Target, the N-acetyltransferase 9-like protein from Rhabditida: MKLNSNVKIVAKKCILVPYEPCHVAKYHKWMENEEIRRLTGSEQLSLDEEYEMQKTWRNDEDKLTFIVLEMNESGEEVDHMLGDVNLFISTSPSTENPSDDVITGEVEVMIAEPRGRGKGIGEEAVRVIIAWAYENLKIEQFCVKITDDNTPSLSLFKKKLGFKQIGYSTAFKEFTFELPKNRLISEFSSFLEKNAEIKEYK

Starting design, a minibinder of 86 residues: GVKKLSEEHKEILRLIKNHYGIEGNNYKEGLRKMIDKIENPEKATEKDKKLIDYLRKFLGGLSPEELLQYLKDILSFMIKHKYEPK

A model of the two together, with the target as the first chain:
């Protein structure tokens, strides 16, 4: 997506920046790990293919991507990379009024660096991208797909973020969870104003 | 990362594509045609019915409704990730 290409979001526990060519080598290194690929359902690409994928994601208006950085701006930005957070944007039936179509964001989060785990960074990154998309893209329906053996993601989305199960796929052995509209409104509608600072990136 | 389908998913897509004589990497076209035949069984040829029965058995004895949902889930994945098997 191009809309966020100059957007830097400084939250309390992490910083979200656009996915740029300077991040690709580190992202590629994460994807060399078989366990990371398994947990994210990701294909291993060559480095050149990873650079082409970054261009594809920039130009895809149905994909919002931020790189997750730790709260340390000293030294090189690449050294502060922890993971990414994404929305896949589609049109789907409204949960409240299934005869109506609504814009839906499907959330994906990866904290690839072990030092970024267990600190609430993944939770904050998800809250930030949802709040940003609510305010800037007018997205009001959010879901996540989680493989049934992914205990950390199940805990994050069910217990911490309050998503509710709406389905299960036998083809992918995964749950679909949705953020209840009342929680979106009460917890996210003013989240960025209270918990983050929006800055110009580069 | 680029998301990937399983080898089982890819085999099903290949079988359906070949069944309809679809050329190139137009796996979604074949999948849509098979979904339409399952949803509208009066449109299904005898060859369609044989492939449907084979796929149901290949996947561990699925009902027609379970096979339909299985194929719809694969199609949704391919659309979401702009994915075609190579």

The site on the target had several parts. The binder's N-terminal loop ran along target residues T40 to E43, hydrogen bonding to their backbone and reaching the target's Y27, L45, M53 and E108. Binder helices 1 and 4 met the target's S169, A171 and F172. The far end of helix 4 lay against target strand residues F88 and E106, and the loop after it faced the target's acidic D60 and D62.

All structures and binding outcomes described here were predicted by a model, and none was measured experimentally. Each variant was compared with the reference, meaning the best design up to that point. All mutations were made in the binder.

## V2K in the N-terminal loop

V2K came out ahead of the starting design in the prediction. Valine had made a backbone hydrogen bond with target E43 and rested against target L45 and M53. Lysine kept all of this and also lay against E43. Its long hydrocarbon stem could probably stand in for valine, while its positive tip may have suited the acidic neighbor, although no salt bridge appeared. This variant became the reference.

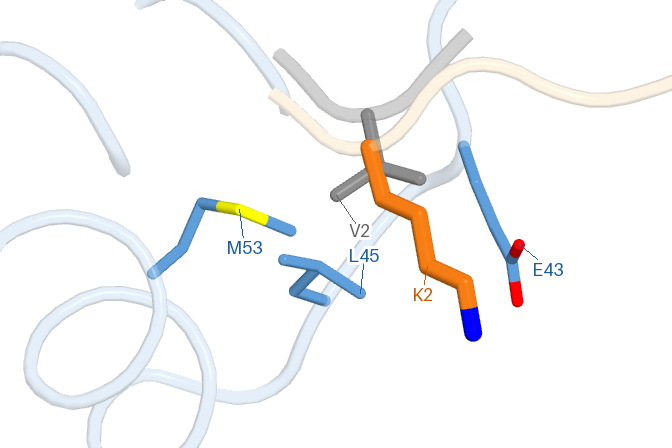
V2K beside target E43, L45 and M53, with the old side chain in gray, the new one in orange and target residues in blue. Dashes in these pictures mark polar contacts in a single prediction; some don't hold up in repeat predictions, and the text doesn't count them.

## K3S in the N-terminal loop

K3S ranked far worse than the reference. Lysine had formed a salt bridge with target E108, hydrogen bonded to the backbone of target T40 and leaned on target F88. Serine replaced these with only a backbone hydrogen bond to target G41, and binder K2 lost its packing against target E43. Serine was presumably too short to span the site, and it offered no charge to the glutamate. K3 was retained.

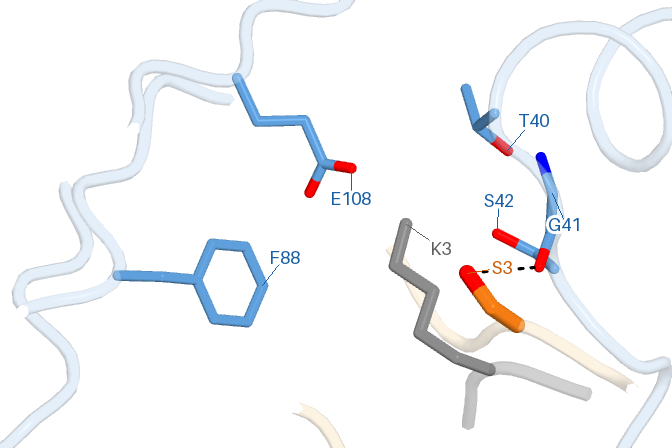
K3S with target T40, G41, S42, F88 and E108.

## I12V in helix 1

With I12V, the prediction was essentially unchanged. Neither isoleucine nor valine made a lasting contact with the target, so trimming a methyl group here apparently mattered little to the interface. The mutation was not carried forward.

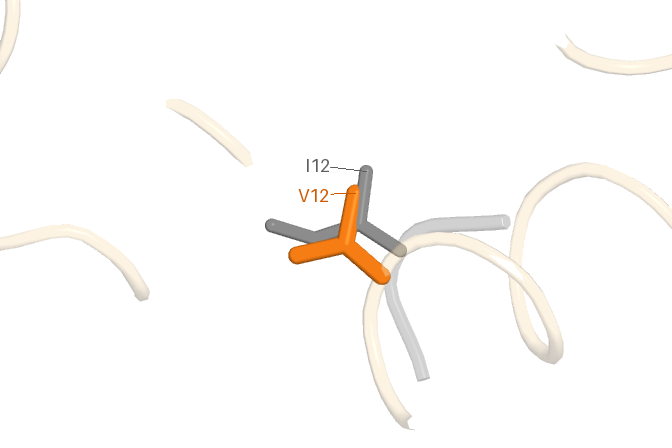
I12V, with no target residue near enough to be drawn.

## K3L in the N-terminal loop

K3L was expected to reduce affinity sharply. Leucine settled against target G41, giving up the lysine's contacts with target T40, F88 and E108, and binder K2 again stopped packing against target E43. Leucine has more hydrocarbon bulk than serine, but its side chain can form neither a salt bridge nor a hydrogen bond. Bulk alone therefore seemed a poor substitute, and the reference kept K3.

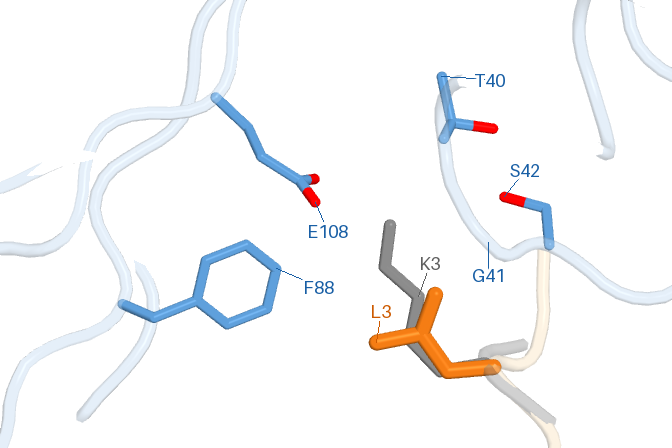
K3L among target T40, G41, S42, F88 and E108.

## H9N in helix 1

By the model, H9N made the design more likely to bind. Histidine had hydrogen bonded to the backbone of target A171 and touched target F172. Asparagine preserved the hydrogen bond without the ring contact, and binder Y70 gained a contact with target T170. A smaller polar group may have let this target loop settle more comfortably against helix 4. H9N joined V2K in the reference.

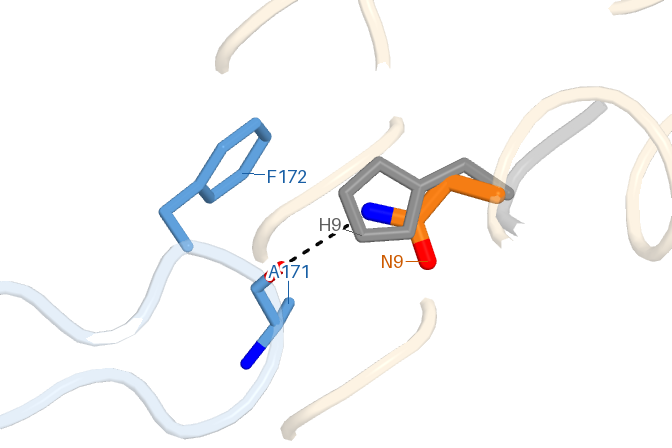
H9N next to target A171 and F172.

## G1P at the N-terminus

G1P came out behind in the prediction. Glycine had used its backbone to hydrogen bond with target Y27. Proline lost that bond and instead pressed against target Y27, S42 and W57. Its ring ties up the backbone nitrogen and restricts the chain's shape, which plausibly cost more than the added packing returned. G1 stayed.

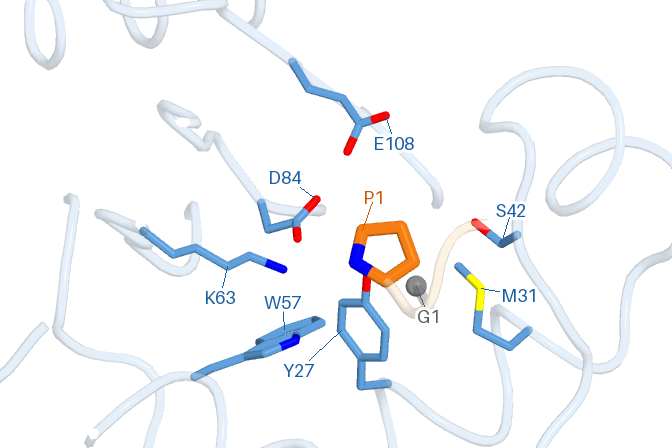
G1P and surrounding target residues, including Y27, S42 and W57.

## K80V in helix 4

K80V was expected to enhance affinity. Lysine had lain against target F88 and E106 and formed a salt bridge with the latter, whereas valine only grazed target F88, S90 and E106. The gains appeared elsewhere: binder H81 now hydrogen bonded to target E106, binder I74 met target F172, and binder K82 rested against target D60.

The shorter side chain may have made room for the helix and its neighboring loop to seat better, outweighing the lost salt bridge. The reference now carried V2K+H9N+K80V.

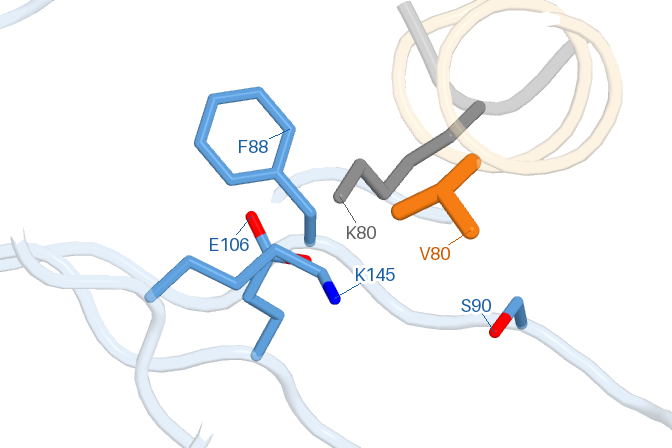
K80V with target F88, S90, E106 and K145.

## K82E in the C-terminal loop

The K82E variant ranked worse. Lysine had lain against target D60 and D62 and formed salt bridges with them. Glutamate put a negative charge close to the same aspartates, making repulsion in place of attraction the likely explanation. A backbone hydrogen bond from binder G1 to target S42, present in the reference, also disappeared. K82 was kept.

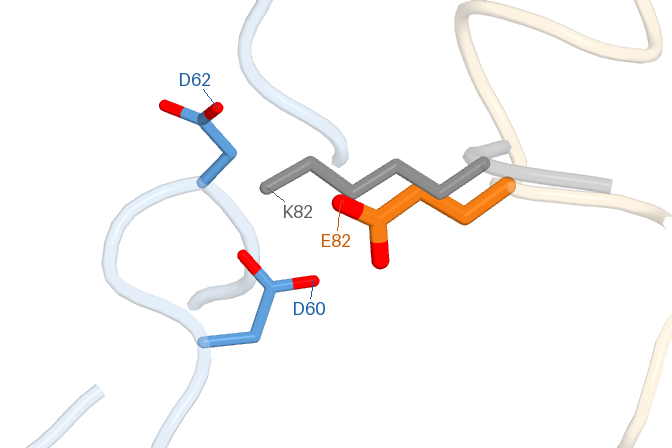
K82E facing target D60 and D62.

## K2H in the N-terminal loop

K2H left the design less likely to bind, according to the model. Histidine kept the backbone hydrogen bond with target E43 and the contacts with target L45 and M53. It no longer packed against E43, but it reached target Y27, M31 and E50 and hydrogen bonded to E50.

These richer contacts do not readily explain the result. One possibility is that a flexible, positive side chain suited the position better than a rigid, mostly neutral ring. K2 remained in the reference.

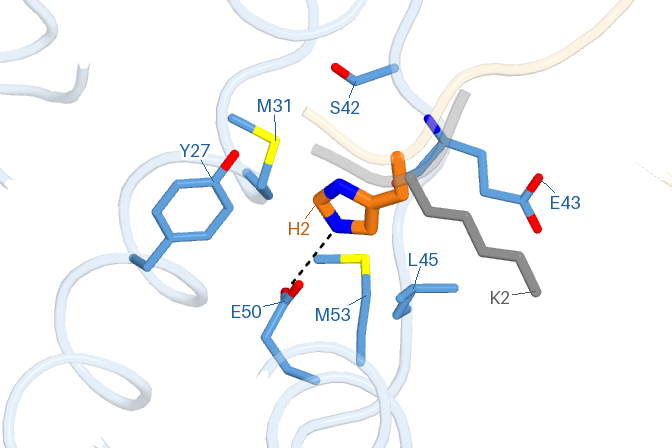
K2H amid target Y27, M31, E43, L45, E50 and M53.

## K10N in helix 1

K10N ranked about level with the reference. Lysine had only brushed target E43, and asparagine had no persistent target contact. Binder K4 also lost its packing against target S42, with no evident cost. Position 10 appeared peripheral to the interface, and the mutation was not adopted.

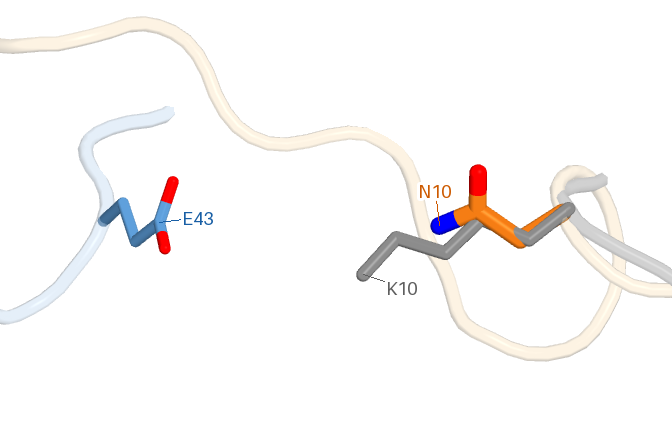
K10N near target E43.

## V80H in helix 4

In the prediction, V80H fell behind the reference. Where valine had made only glancing contact, histidine sat against target F88, S90 and E106 and hydrogen bonded to E106. Meanwhile binder H81 lost its own bond to that glutamate, binder I74 lost contact with target F172, and binder K2 lost contact with target M53.

Both lysine and histidine at position 80 thus engaged the target directly, and with both, the H81 hydrogen bond and the I74 contact were absent. This suggested that a larger residue here interfered with its neighbors. V80 was retained.

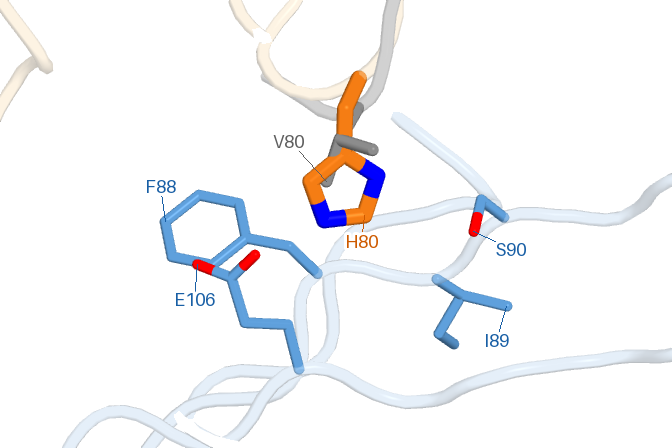
V80H beside target F88, I89, S90 and E106.

## K3Y in the N-terminal loop

K3Y made binding far less likely, by the model. Tyrosine touched target F88 and E108 and hydrogen bonded to E108, but the salt bridge and the bond to the target's T40 backbone were gone. Binder G1 also lost its hydrogen bond to target Y27, and binder K2 came away from target L45 and M53.

A neutral hydrogen bond apparently could not replace the charge pair, and the ring may have displaced the loop. K3 stayed, having outranked small, aliphatic and aromatic replacements alike.

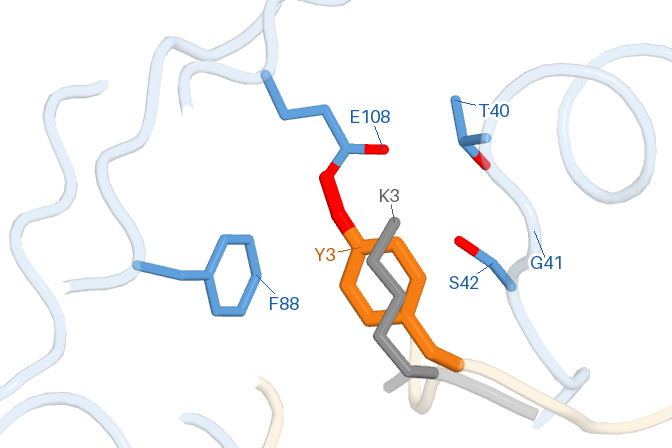
K3Y with target T40, G41, S42, F88 and E108.

## I74Y in helix 4

I74Y came out far behind in the prediction. Isoleucine had rested against target F172, which the larger tyrosine hardly touched. Binder D73 also shifted its packing from target F172 to target S169. The tyrosine probably did not fit the available space and disturbed how the helix held the target's ring. The reference kept I74.

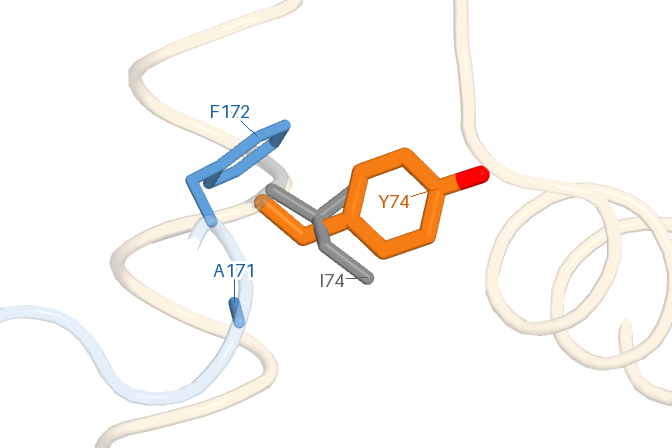
I74Y next to target A171 and F172.

## F77L in helix 4

F77L was expected to reduce affinity. Leucine still contacted target F172, as phenylalanine had, but binder N9 lost its hydrogen bond to the backbone of target A171. Farther away, binder G1 lost its bond to target S42 and binder K3 its contact with target F88. The broad aromatic ring may have helped position the binder as a whole. F77 was retained.

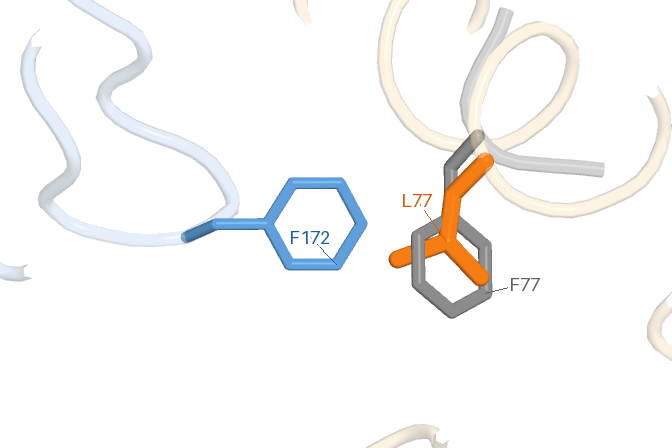
F77L against target F172.

## H81Y in helix 4

H81Y made no appreciable difference to the ranking. Like histidine, tyrosine lay against target F88 and hydrogen bonded to target E106, and it added some packing against that glutamate. Either ring seemed able to combine aromatic contact with a polar bond. The reference kept H81.

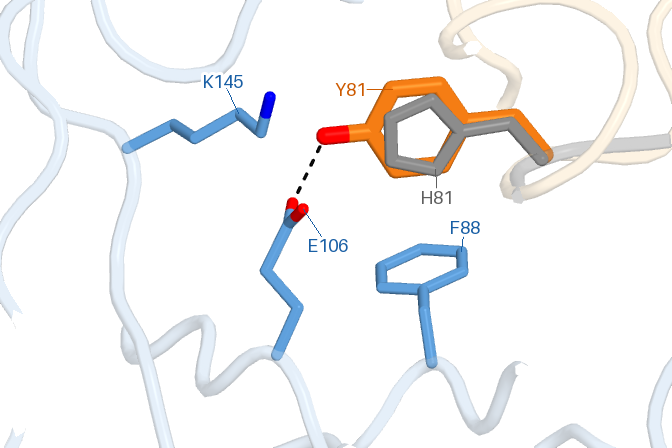
H81Y with target F88, E106 and K145.

## The final design and the target's preferences

The best design carried V2K+H9N+K80V. It ranked far better than the start, and its interface was predicted with confidence.

Final sequence: GKKKLSEENKEILRLIKNHYGIEGNNYKEGLRKMIDKIENPEKATEKDKKLIDYLRKFLGGLSPEELLQYLKDILSFMIVHKYEPK

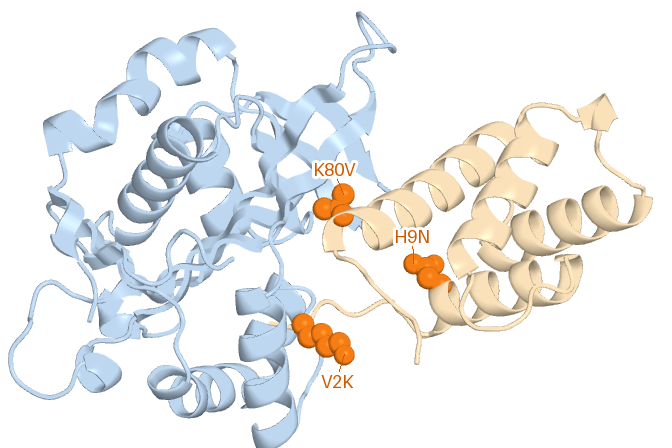
The whole final complex, with the target in pale blue, the binder in pale orange and side chains that differ from the start as orange spheres.

The predictions favored a binder whose N-terminal loop paired backbone to backbone with target G41 and E43. In that loop, glycine was preferred to proline at position 1, and lysine to valine or histidine at position 2. Lysine at position 3, reaching target E108 and the T40 backbone, was especially important, since every replacement tried carried a large predicted penalty.

Around target F172, the model favored a fitted hydrophobic surface made of binder L5, I74 and F77, with tyrosine at 74 and leucine at 77 best avoided. Binder Y70 and D73 bordered this patch but, like L5, were not varied. At binder position 9, the compact asparagine was preferred for hydrogen bonding to the target's A171 backbone.

Near target F88 and E106, the predictions favored a small valine at binder position 80 over lysine or histidine, followed at 81 by a ring able to hydrogen bond, either histidine or tyrosine. Opposite target D60 and D62, they favored a positive residue at binder position 82 and penalized an acidic one. At positions 1, 2 and 80, side chains that touched more of the target could still rank worse, so added contact was best weighed against what the rest of the interface gave up.